User: A tryptophan lies beside a glutamate on a strand of my target, a subtilisin inhibitor domain-containing protein from Nonomuraea. How do mutations affect a nanobody modelled against that patch?

Target: MRAIKILALTGAFMMAATAPALAEQRPRSSLKVAVTVADTAKTVRLTCDRDGGDHPTPRAACRLLRAVKGRPARLEVRKNPICTKEFRPHTVEIWGAWRGKPVRFTKTYSNACLMKAAGGAVFTL

Starting nanobody: QLQLVESGGGLVQAGGSMRLSCAASRNIADEVVGWHRQAPGKQRELVAKILPLGTYYADSVKGRFTISRDNTKNTVYLQMNSLKVEDTAVYYCAAFINAENKSYWGQGTQVTVSS

The predicted pose of the binder on its target:
């Protein structure tokens, strides 16, 4: 009669606590914002259900958009701005979704001062 | 590295039509792409550009020229109708790549409009 003792080496069992992935159940606001001057452009992604993306100031931009219910055409950060009359057109384009509704906005401003007076942080890339 | 290759230039009679193509070596959807031209002895000028949502045309070509893109072919077109002798120039394609903060230019294609 042979008793074979098998020595089992049990390594430390690292229980990686993984947070459950929560499925997103509500529409997300996900927009692209582009500002074009002459033949160059800056384009960023802005999210607002969680304020983020590669927009330089996503929290300030989303606050402004929430105040106008996601309607960029309603943005008017400064009324009656005092701007130079320099003519250097800036074209703003915004497209994507705001809480499940499509957004498509384009407007050309005569210069950067007028553009920033309208859209503030939203258009400041 | 982005390469832009213009084609479609040549000789055409006044009142005629011609289509220029700008083939990109990679995806340029959502980029700003423009057509510029330089006539002999003149500065290069913007003719048309296509933006993510819209287009722009110089006043001298508005209603006669149409810029478009086919993203399945990475190609931007300039349809030129009702051509005039004044449209004679070298035409250049240019693209601005946002991720690189850099403009790329093609070699140019000659367009000659004869009376």
């Amino acid at each position: 009669m042979r008793a074979i003792k098998i020595l089992a080496l049990t390594g430390a069992f690292m229980m990686a606590a993984t947070a459950p992935a929560l499925a997103e159940q509500r529409p997300r606001s996900s927009l692209k914002v582009a500002v074009t001057v002459a033949d160059t452009a800056k384009t960023v992604r802005l999210t607002c259900d969680r304020d983020g993306g590669d927009h330089p100031t996503p929290r300030a931009a989303c606050r402004l958009l929430r105040a106008v219910k996601g309607r960029p055409a309603r943005l008017e950060v400064r009324k009656n701005p005092i701007c130079t009359k320099e003519f250097r057109p800036h074209t703003v384009e915004i497209w994507g979704a705001w809480r499940g509704k499509p957004v498509r906005f384009t407007k050309t401003y005569s210069n950067a001062c007028l553009m920033k007076a309208a859209g503030g942080a939203v258009f400041t890339l | 590295q982005l390469q832009l290759v213009e084609s479609g230039g040549g000789l055409v009679q006044a009142g005629g039509s011609m289509r220029l193509s700008c083939a990109a070596s990679r995806n340029i959807a959502d980029e700003v792409v423009g057509w510029h031209r330089q006539a002999p002895g003149k500065q290069r000028e913007l003719v048309a550009k296509i933006l993510p949502l819209g287009t722009y045309y110089a006043d001298s070509v508005k209603g006669r020229f149409t810029i478009s893109r086919d993203n399945t072919k990475n190609t931007v077109y300039l349809q030129m109708n009702s051509l005039k002798v004044e449209d004679t120039a070298v035409y250049y394609c240019a693209a601005f790549i946002n991720a690189e903060n850099k403009s790329y230019w093609g070699q140019g294609t000659q367009v000659t409009v004869s009376s």

Reply: All structures and effects here come from computation, not experiment. Numbering is sequential along each chain, with no antibody scheme. Each trial mutates the nanobody and is compared with the template, the best design so far.

User: What does Val32Asn/Leu53Tyr/Ser103Arg do?

Reply: Leu53 in CDR2 rests against the target's Glu93, Trp95 and Arg104, with backbone hydrogen bonds to Glu93 and Arg104. Val32 in CDR1 grazes target Thr36 and Ala41, and Ser103 in CDR3 grazes Thr40. The variant ranks far worse and has no reliable pose. No single mutation can be blamed.

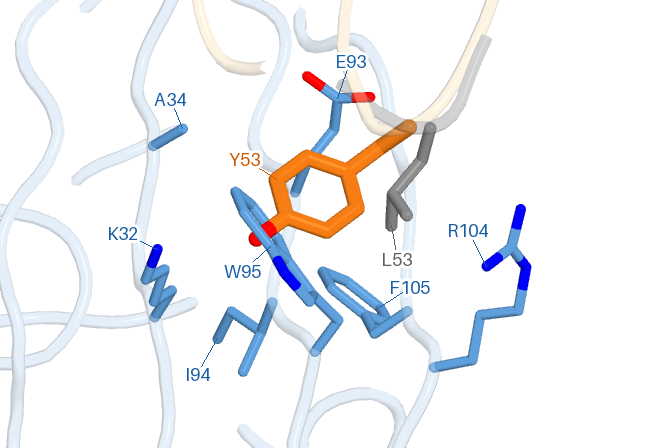
Leu53Tyr overlaid on the template pose near target Glu93, Trp95 and Arg104, with the old side chain gray, the new one orange and target residues blue. Throughout, dashed lines are the polar contacts of just the one model drawn; the discussion ignores those that don't recur across predictions.

User: And Leu53Asp alone?

Reply: Replacing that same leucine is expected to reduce affinity sharply, and the model cannot place the nanobody confidently. Aspartate probably gives up nonpolar contact with target Trp95 while bringing a negative charge near Glu93.

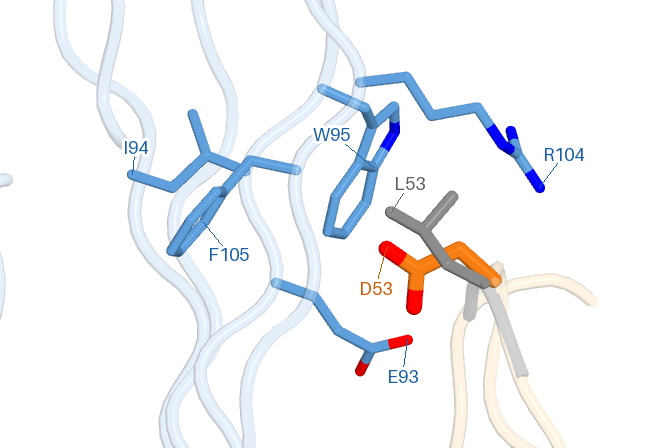
Leu53Asp overlaid near target Glu93, Trp95 and Arg104.

User: What about Asn98Ser?

Reply: Asn98 in CDR3 lies against target Lys42 and Thr43 and hydrogen-bonds to the Thr43 backbone. Serine is predicted to be strongly deleterious, leaving no dependable pose. This template may rely on the longer side chain's reach.

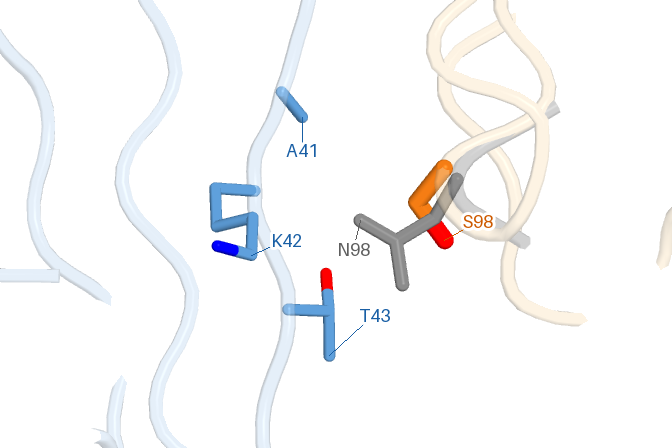
Asn98Ser overlaid near target Ala41, Lys42 and Thr43.

User: How does Pro52Met fare?

Reply: Pro52 in CDR2 sits against target Trp95. The variant ranks better and becomes the template. Met52 keeps that contact and adds a backbone hydrogen bond to target Glu93, perhaps because it has the amide hydrogen that proline lacks. The binder's Tyr56 now meets target Pro89 and Thr108, and its Phe96 reaches Asp39. However, binder Asp30 loses its salt bridge to target Lys32, and Asn98 loses its hold on Thr43.

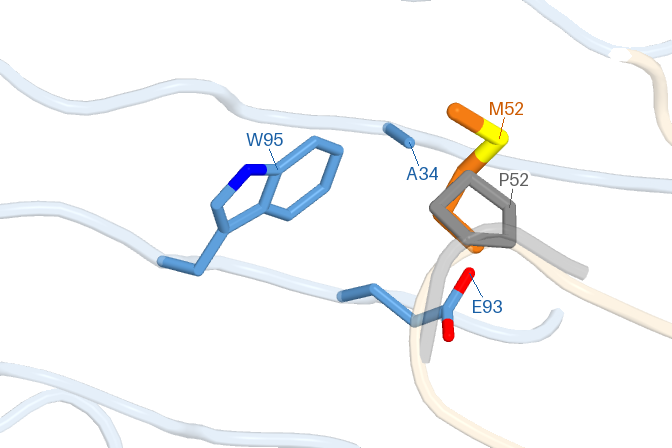
Pro52Met beside target Glu93 and Trp95.

User: What happens with Leu53Gln/Tyr56Ser/Asn98Phe?

Reply: Leu53 still lies on target Glu93, Trp95 and Arg104, Tyr56 in CDR2 covers Pro89 and Thr108, and Asn98 only brushes Ala41 through Thr43. This variant is much less likely to bind, by the model, and its placement is uncertain. Lost CDR2 packing could contribute, but the three effects cannot be separated.

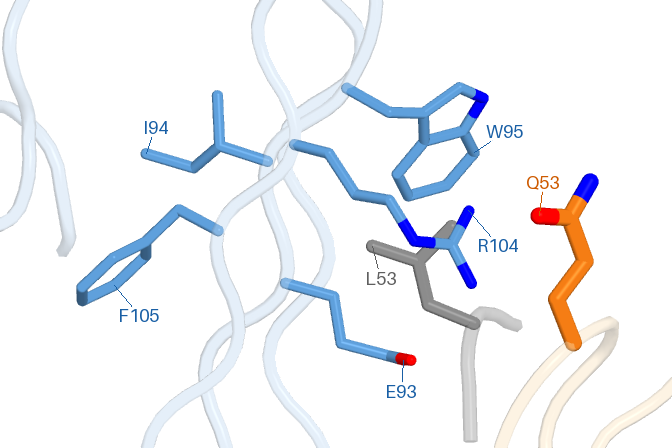
Leu53Gln overlaid near target Glu93, Trp95 and Arg104.

User: And Leu53Gly/Gly54Glu/Phe96Leu?

Reply: Next to Leu53, the Gly54 backbone hydrogen-bonds to target Glu93, while Phe96 in CDR3 spans target Asp39, Thr40 and Ala41. The combination ranks far worse, without a trustworthy pose. It shrinks two hydrophobic side chains and puts an acid near Glu93, and any of these changes might hurt.

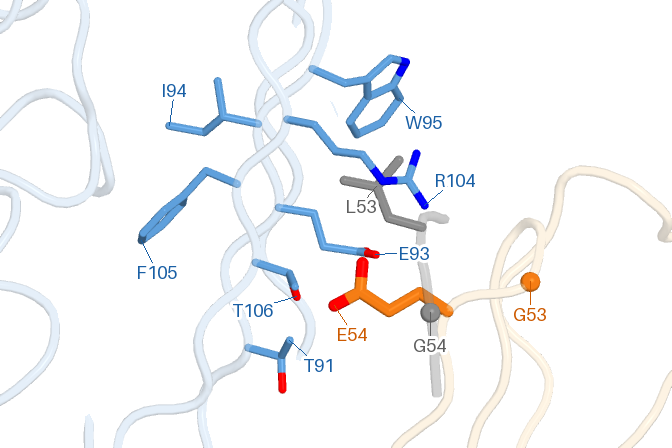
Leu53Gly/Gly54Glu overlaid near target Glu93, Trp95 and Thr106.

User: What about Leu51Asp/Leu53Trp/Ser103Lys?

Reply: Leu51 in CDR2 contacts target Thr36, Thr91 and Glu93, Leu53 sits as before, and Ser103 now hydrogen-bonds to the side chain and backbone of target Asp39. The trio is predicted to be highly deleterious, and no convincing complex emerges. Repulsion between Asp51 and target Glu93, or crowding by Trp53, is possible, though neither is isolated.

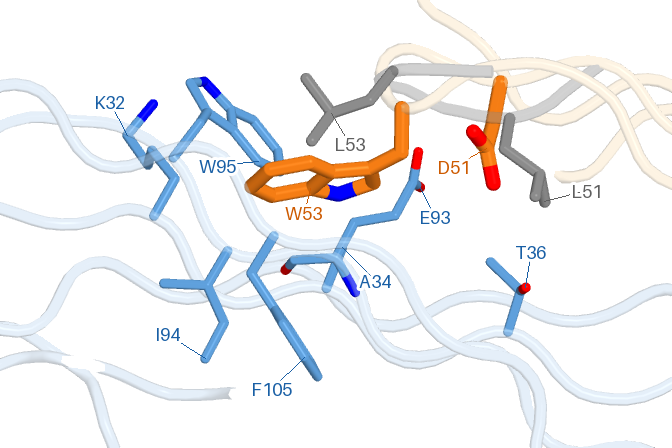
Leu51Asp/Leu53Trp overlaid near target Thr36, Glu93 and Trp95.

User: How does Asn98Ser fare with Met52 present?

Reply: Here Asn98 only skims target Ala41, Lys42 and Thr43. Serine again ranks far worse, with no reliable pose. Such light contacts do not explain the loss.

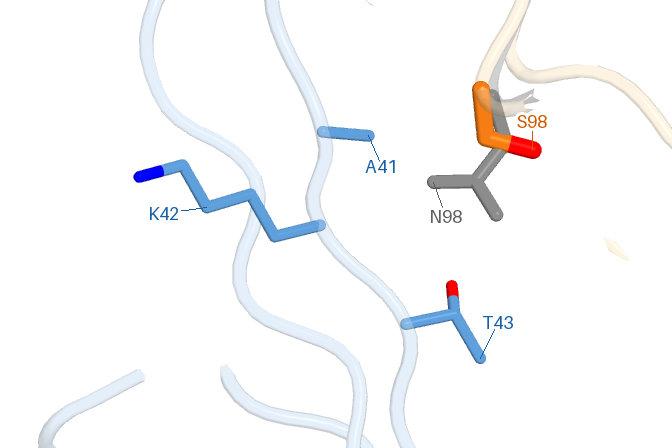
Asn98Ser overlaid on the template pose by target Ala41, Lys42 and Thr43.

User: What does Gly54Ser do?

Reply: Gly54 bonds to target Glu93 through its backbone. Serine is expected to enhance affinity and joins the template. It keeps that bond and adds hydrogen bonds to target Glu93 and Thr106, so a small hydroxyl seems to suit this polar spot. Binder Asp30 regains its salt bridge and Asn98 its hold on Thr43. Meanwhile, Leu53 loses its backbone bond to target Arg104, and the binder's Val32 and His36 lose packing against Ala41 and Asp39, respectively.

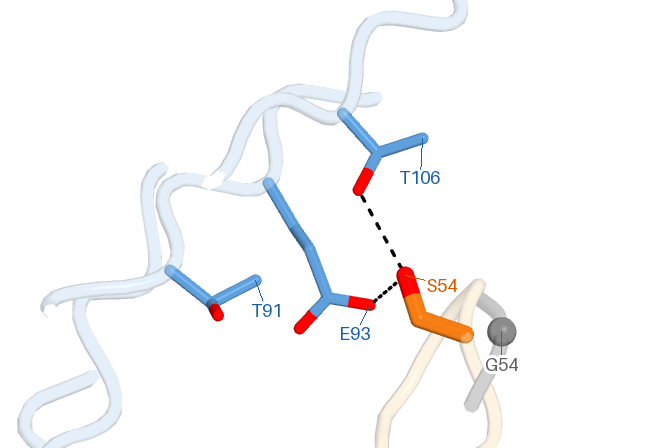
Gly54Ser beside target Thr91, Glu93 and Thr106.

User: And Asn98Ser on this template?

Reply: Asn98 once more lies against target Lys42 and Thr43, bonding to the latter's backbone. This time the mutation is predicted to be neutral, and the template stays unchanged. Ser98 bonds to the backbone of target Ala41 instead. Ser54 may anchor the complex well enough to make the asparagine dispensable.

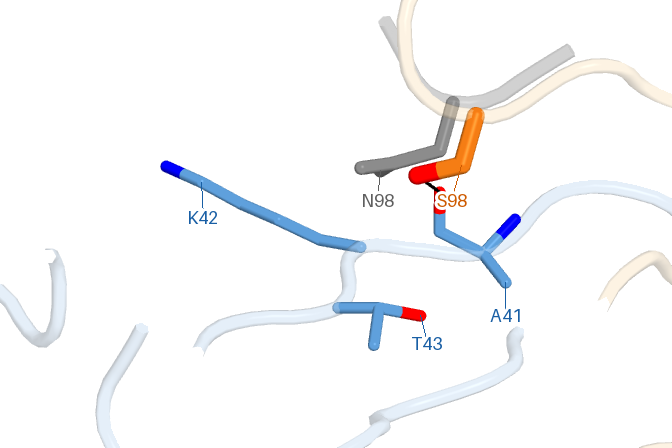
Asn98Ser beside target Ala41, Lys42 and Thr43.

User: What about Leu51Asn?

Reply: Leu51 nestles among target Thr36, Thr91 and Glu93. Asparagine is expected to reduce affinity greatly, and the model finds no firm placement. The two side chains are similar in size, so leucine's nonpolar surface probably matters, perhaps against the threonine methyl groups.

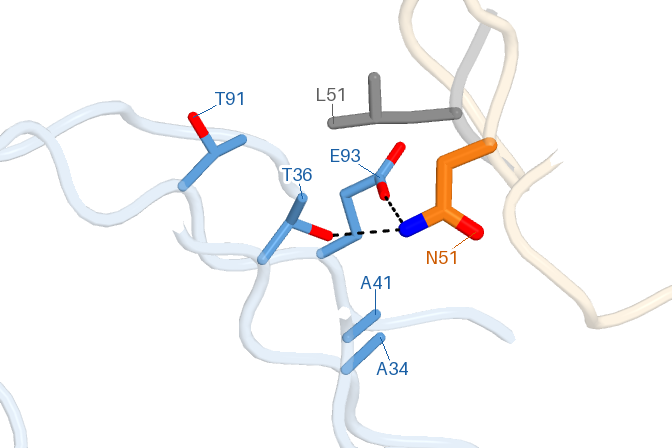
Leu51Asn overlaid near target Thr36, Thr91 and Glu93.

User: How does Ala29Lys/Val32Leu/Asn98Ser compare?

Reply: Ala29 in CDR1 has no lasting target contact, Val32 just reaches target Thr36, Asp39 and Ala41, and Asn98 holds Lys42 and Thr43. The variant ranks better, and all three mutations are carried forward. Leu32 fits against target Thr36, Asp39, Thr40 and Ala41, Ser98 bonds to the Thr43 backbone, and Lys29 stays free. Ser54 loses its bond to target Thr106. Fuller packing by leucine is a plausible reason for the gain, but no variant tests it alone.

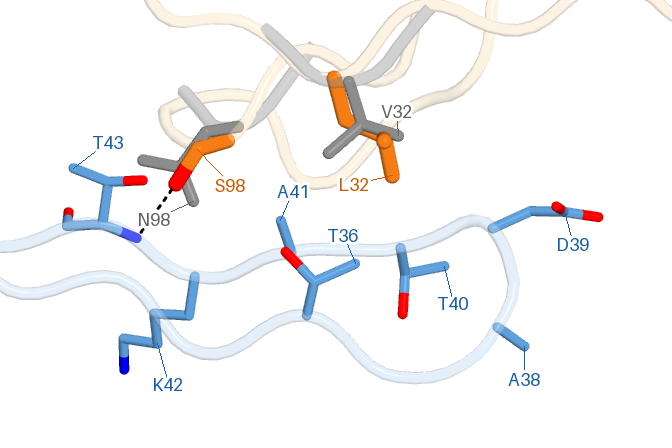
Val32Leu/Asn98Ser beside target Thr36, Asp39, Ala41 and Thr43.

User: What does Lys49Phe do?

Reply: Lys49 in CDR2 hydrogen-bonds to the backbone of Ala38 in a target loop. With phenylalanine, the nanobody is far less likely to bind, by the model. The ring meets target Thr36, which Leu51 no longer touches, although Ser54 recovers its bond to Thr106. Losing the hydrogen-bond donor to the loop is a likely cost.

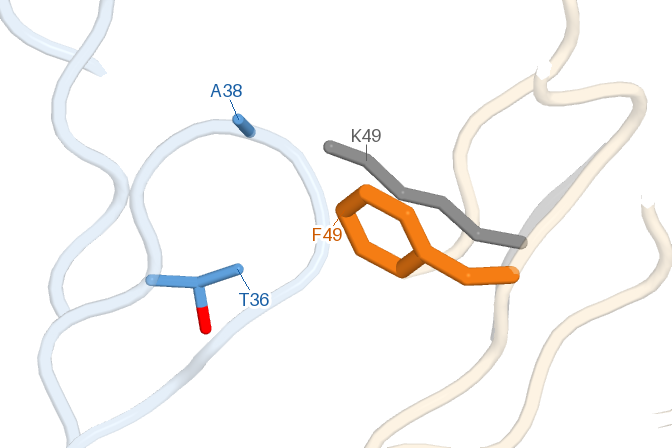
Lys49Phe beside target Thr36 and Ala38.

User: And Leu32Tyr?

Reply: Leu32 touches target Thr36, Asp39, Thr40 and Ala41. Tyrosine ranks far worse. It contacts and hydrogen-bonds to Asp39 but gives up the rest, suggesting that the ring is too bulky to sit where leucine does.

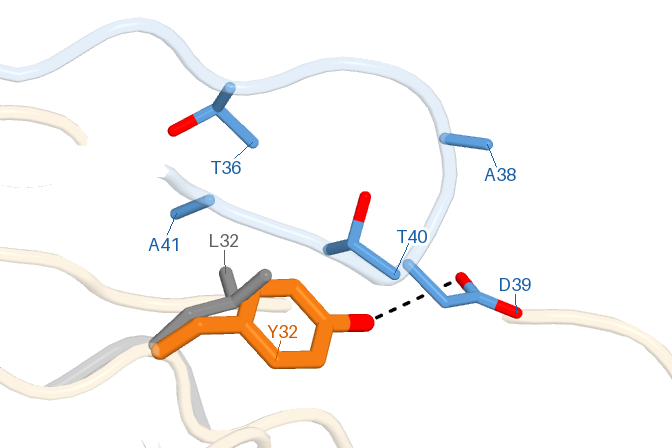
Leu32Tyr beside target Thr36, Asp39, Thr40 and Ala41.

User: What about Ser98Arg?

Reply: Ser98 bonds to the backbone of target Thr43. Arginine is predicted to be strongly deleterious. It lies against Thr43 and hydrogen-bonds to it, and Ser54 regains target Thr106, but the backbone bond is gone and Leu32 loses Ala41. The long side chain may disturb the neighbouring fit.

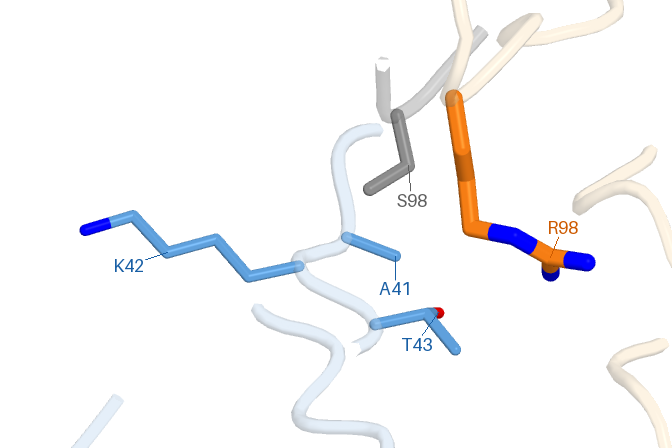
Ser98Arg beside target Ala41, Lys42 and Thr43.

User: How does Met52Pro fare?

Reply: Met52 rests on target Glu93 and Trp95, with a backbone bond to Glu93. Restoring proline ranks better and gives the new template. Pro52 keeps only the Trp95 contact, and binder Asp30 loses its salt bridge, so the contacts do not explain the gain. Since methionine ranks higher in the starting sequence, the preference apparently depends on the other mutations.

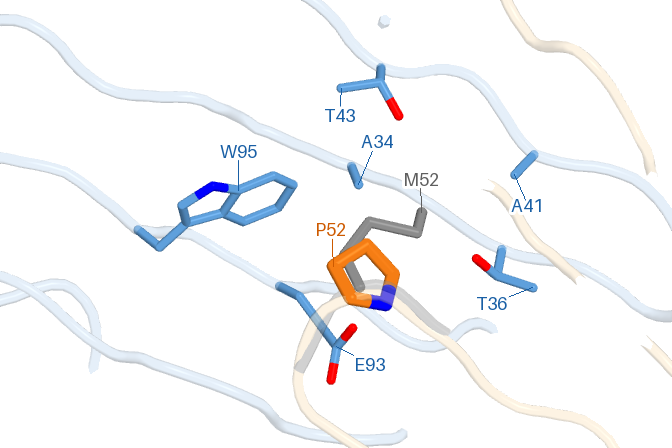
Met52Pro beside target Glu93 and Trp95.

User: And Ser98Leu?

Reply: Ser98 still bonds to the backbone of target Thr43. Leucine is expected to reduce affinity severely, with no credible pose. Its side chain cannot hydrogen-bond, which probably suits this stretch of target backbone poorly.

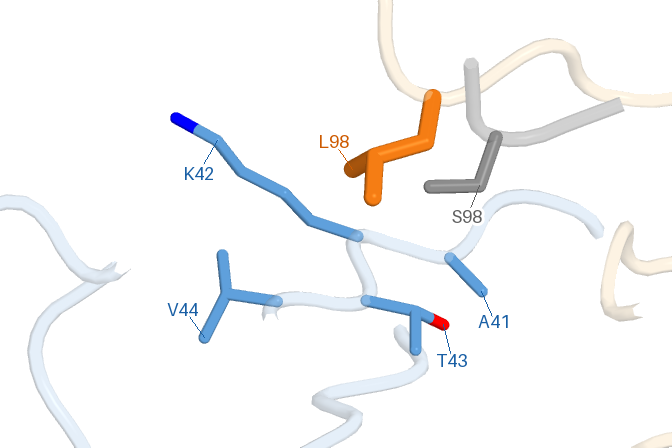
Ser98Leu overlaid near target Lys42, Thr43 and Val44.

User: Which design ranks highest overall?

Reply: The one carrying Ala29Lys/Val32Leu/Gly54Ser/Asn98Ser, with Pro52 as in the start. It ranks far better than the starting nanobody, and its interface is predicted with confidence.

Final nanobody: QLQLVESGGGLVQAGGSMRLSCAASRNIKDELVGWHRQAPGKQRELVAKILPLSTYYADSVKGRFTISRDNTKNTVYLQMNSLKVEDTAVYYCAAFISAENKSYWGQGTQVTVSS

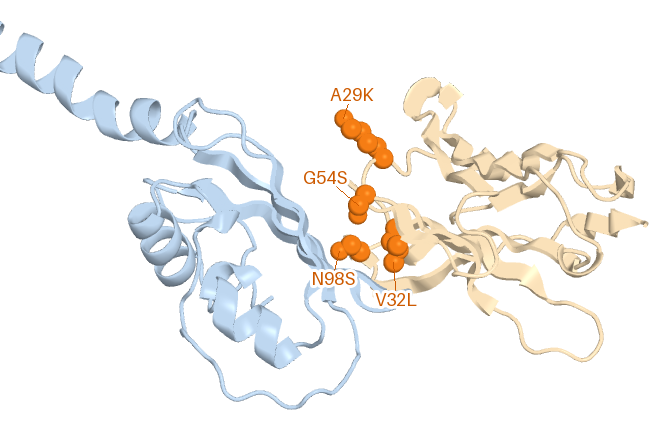
The whole final complex, with the target pale blue, the binder pale orange and side chains that differ from the start as orange spheres.

User: What does this target want from a binder?

Reply: The predictions favor a CDR2 that lies along the target strand bearing Glu93 and Trp95. Binder Leu51 and Leu53 supply nonpolar packing, Ser54 offers a small hydroxyl to Glu93, and position 52 covers Trp95 with proline or methionine, depending on context. Lys49 donates a hydrogen bond to the target's Ala38 backbone.

Along target Thr36 through Thr43, they favor a medium aliphatic side chain at binder position 32 and a small polar one at 98, where serine is tolerated only in designs with Ser54. Binder Phe96 covers target Thr40 and Ala41, and Tyr56 bonds to Thr91 and Thr108, though neither aromatic is tested alone.

The predictions argue against an acid at 53, a polar replacement at 51, phenylalanine at 49, tyrosine at 32, and arginine or leucine at 98.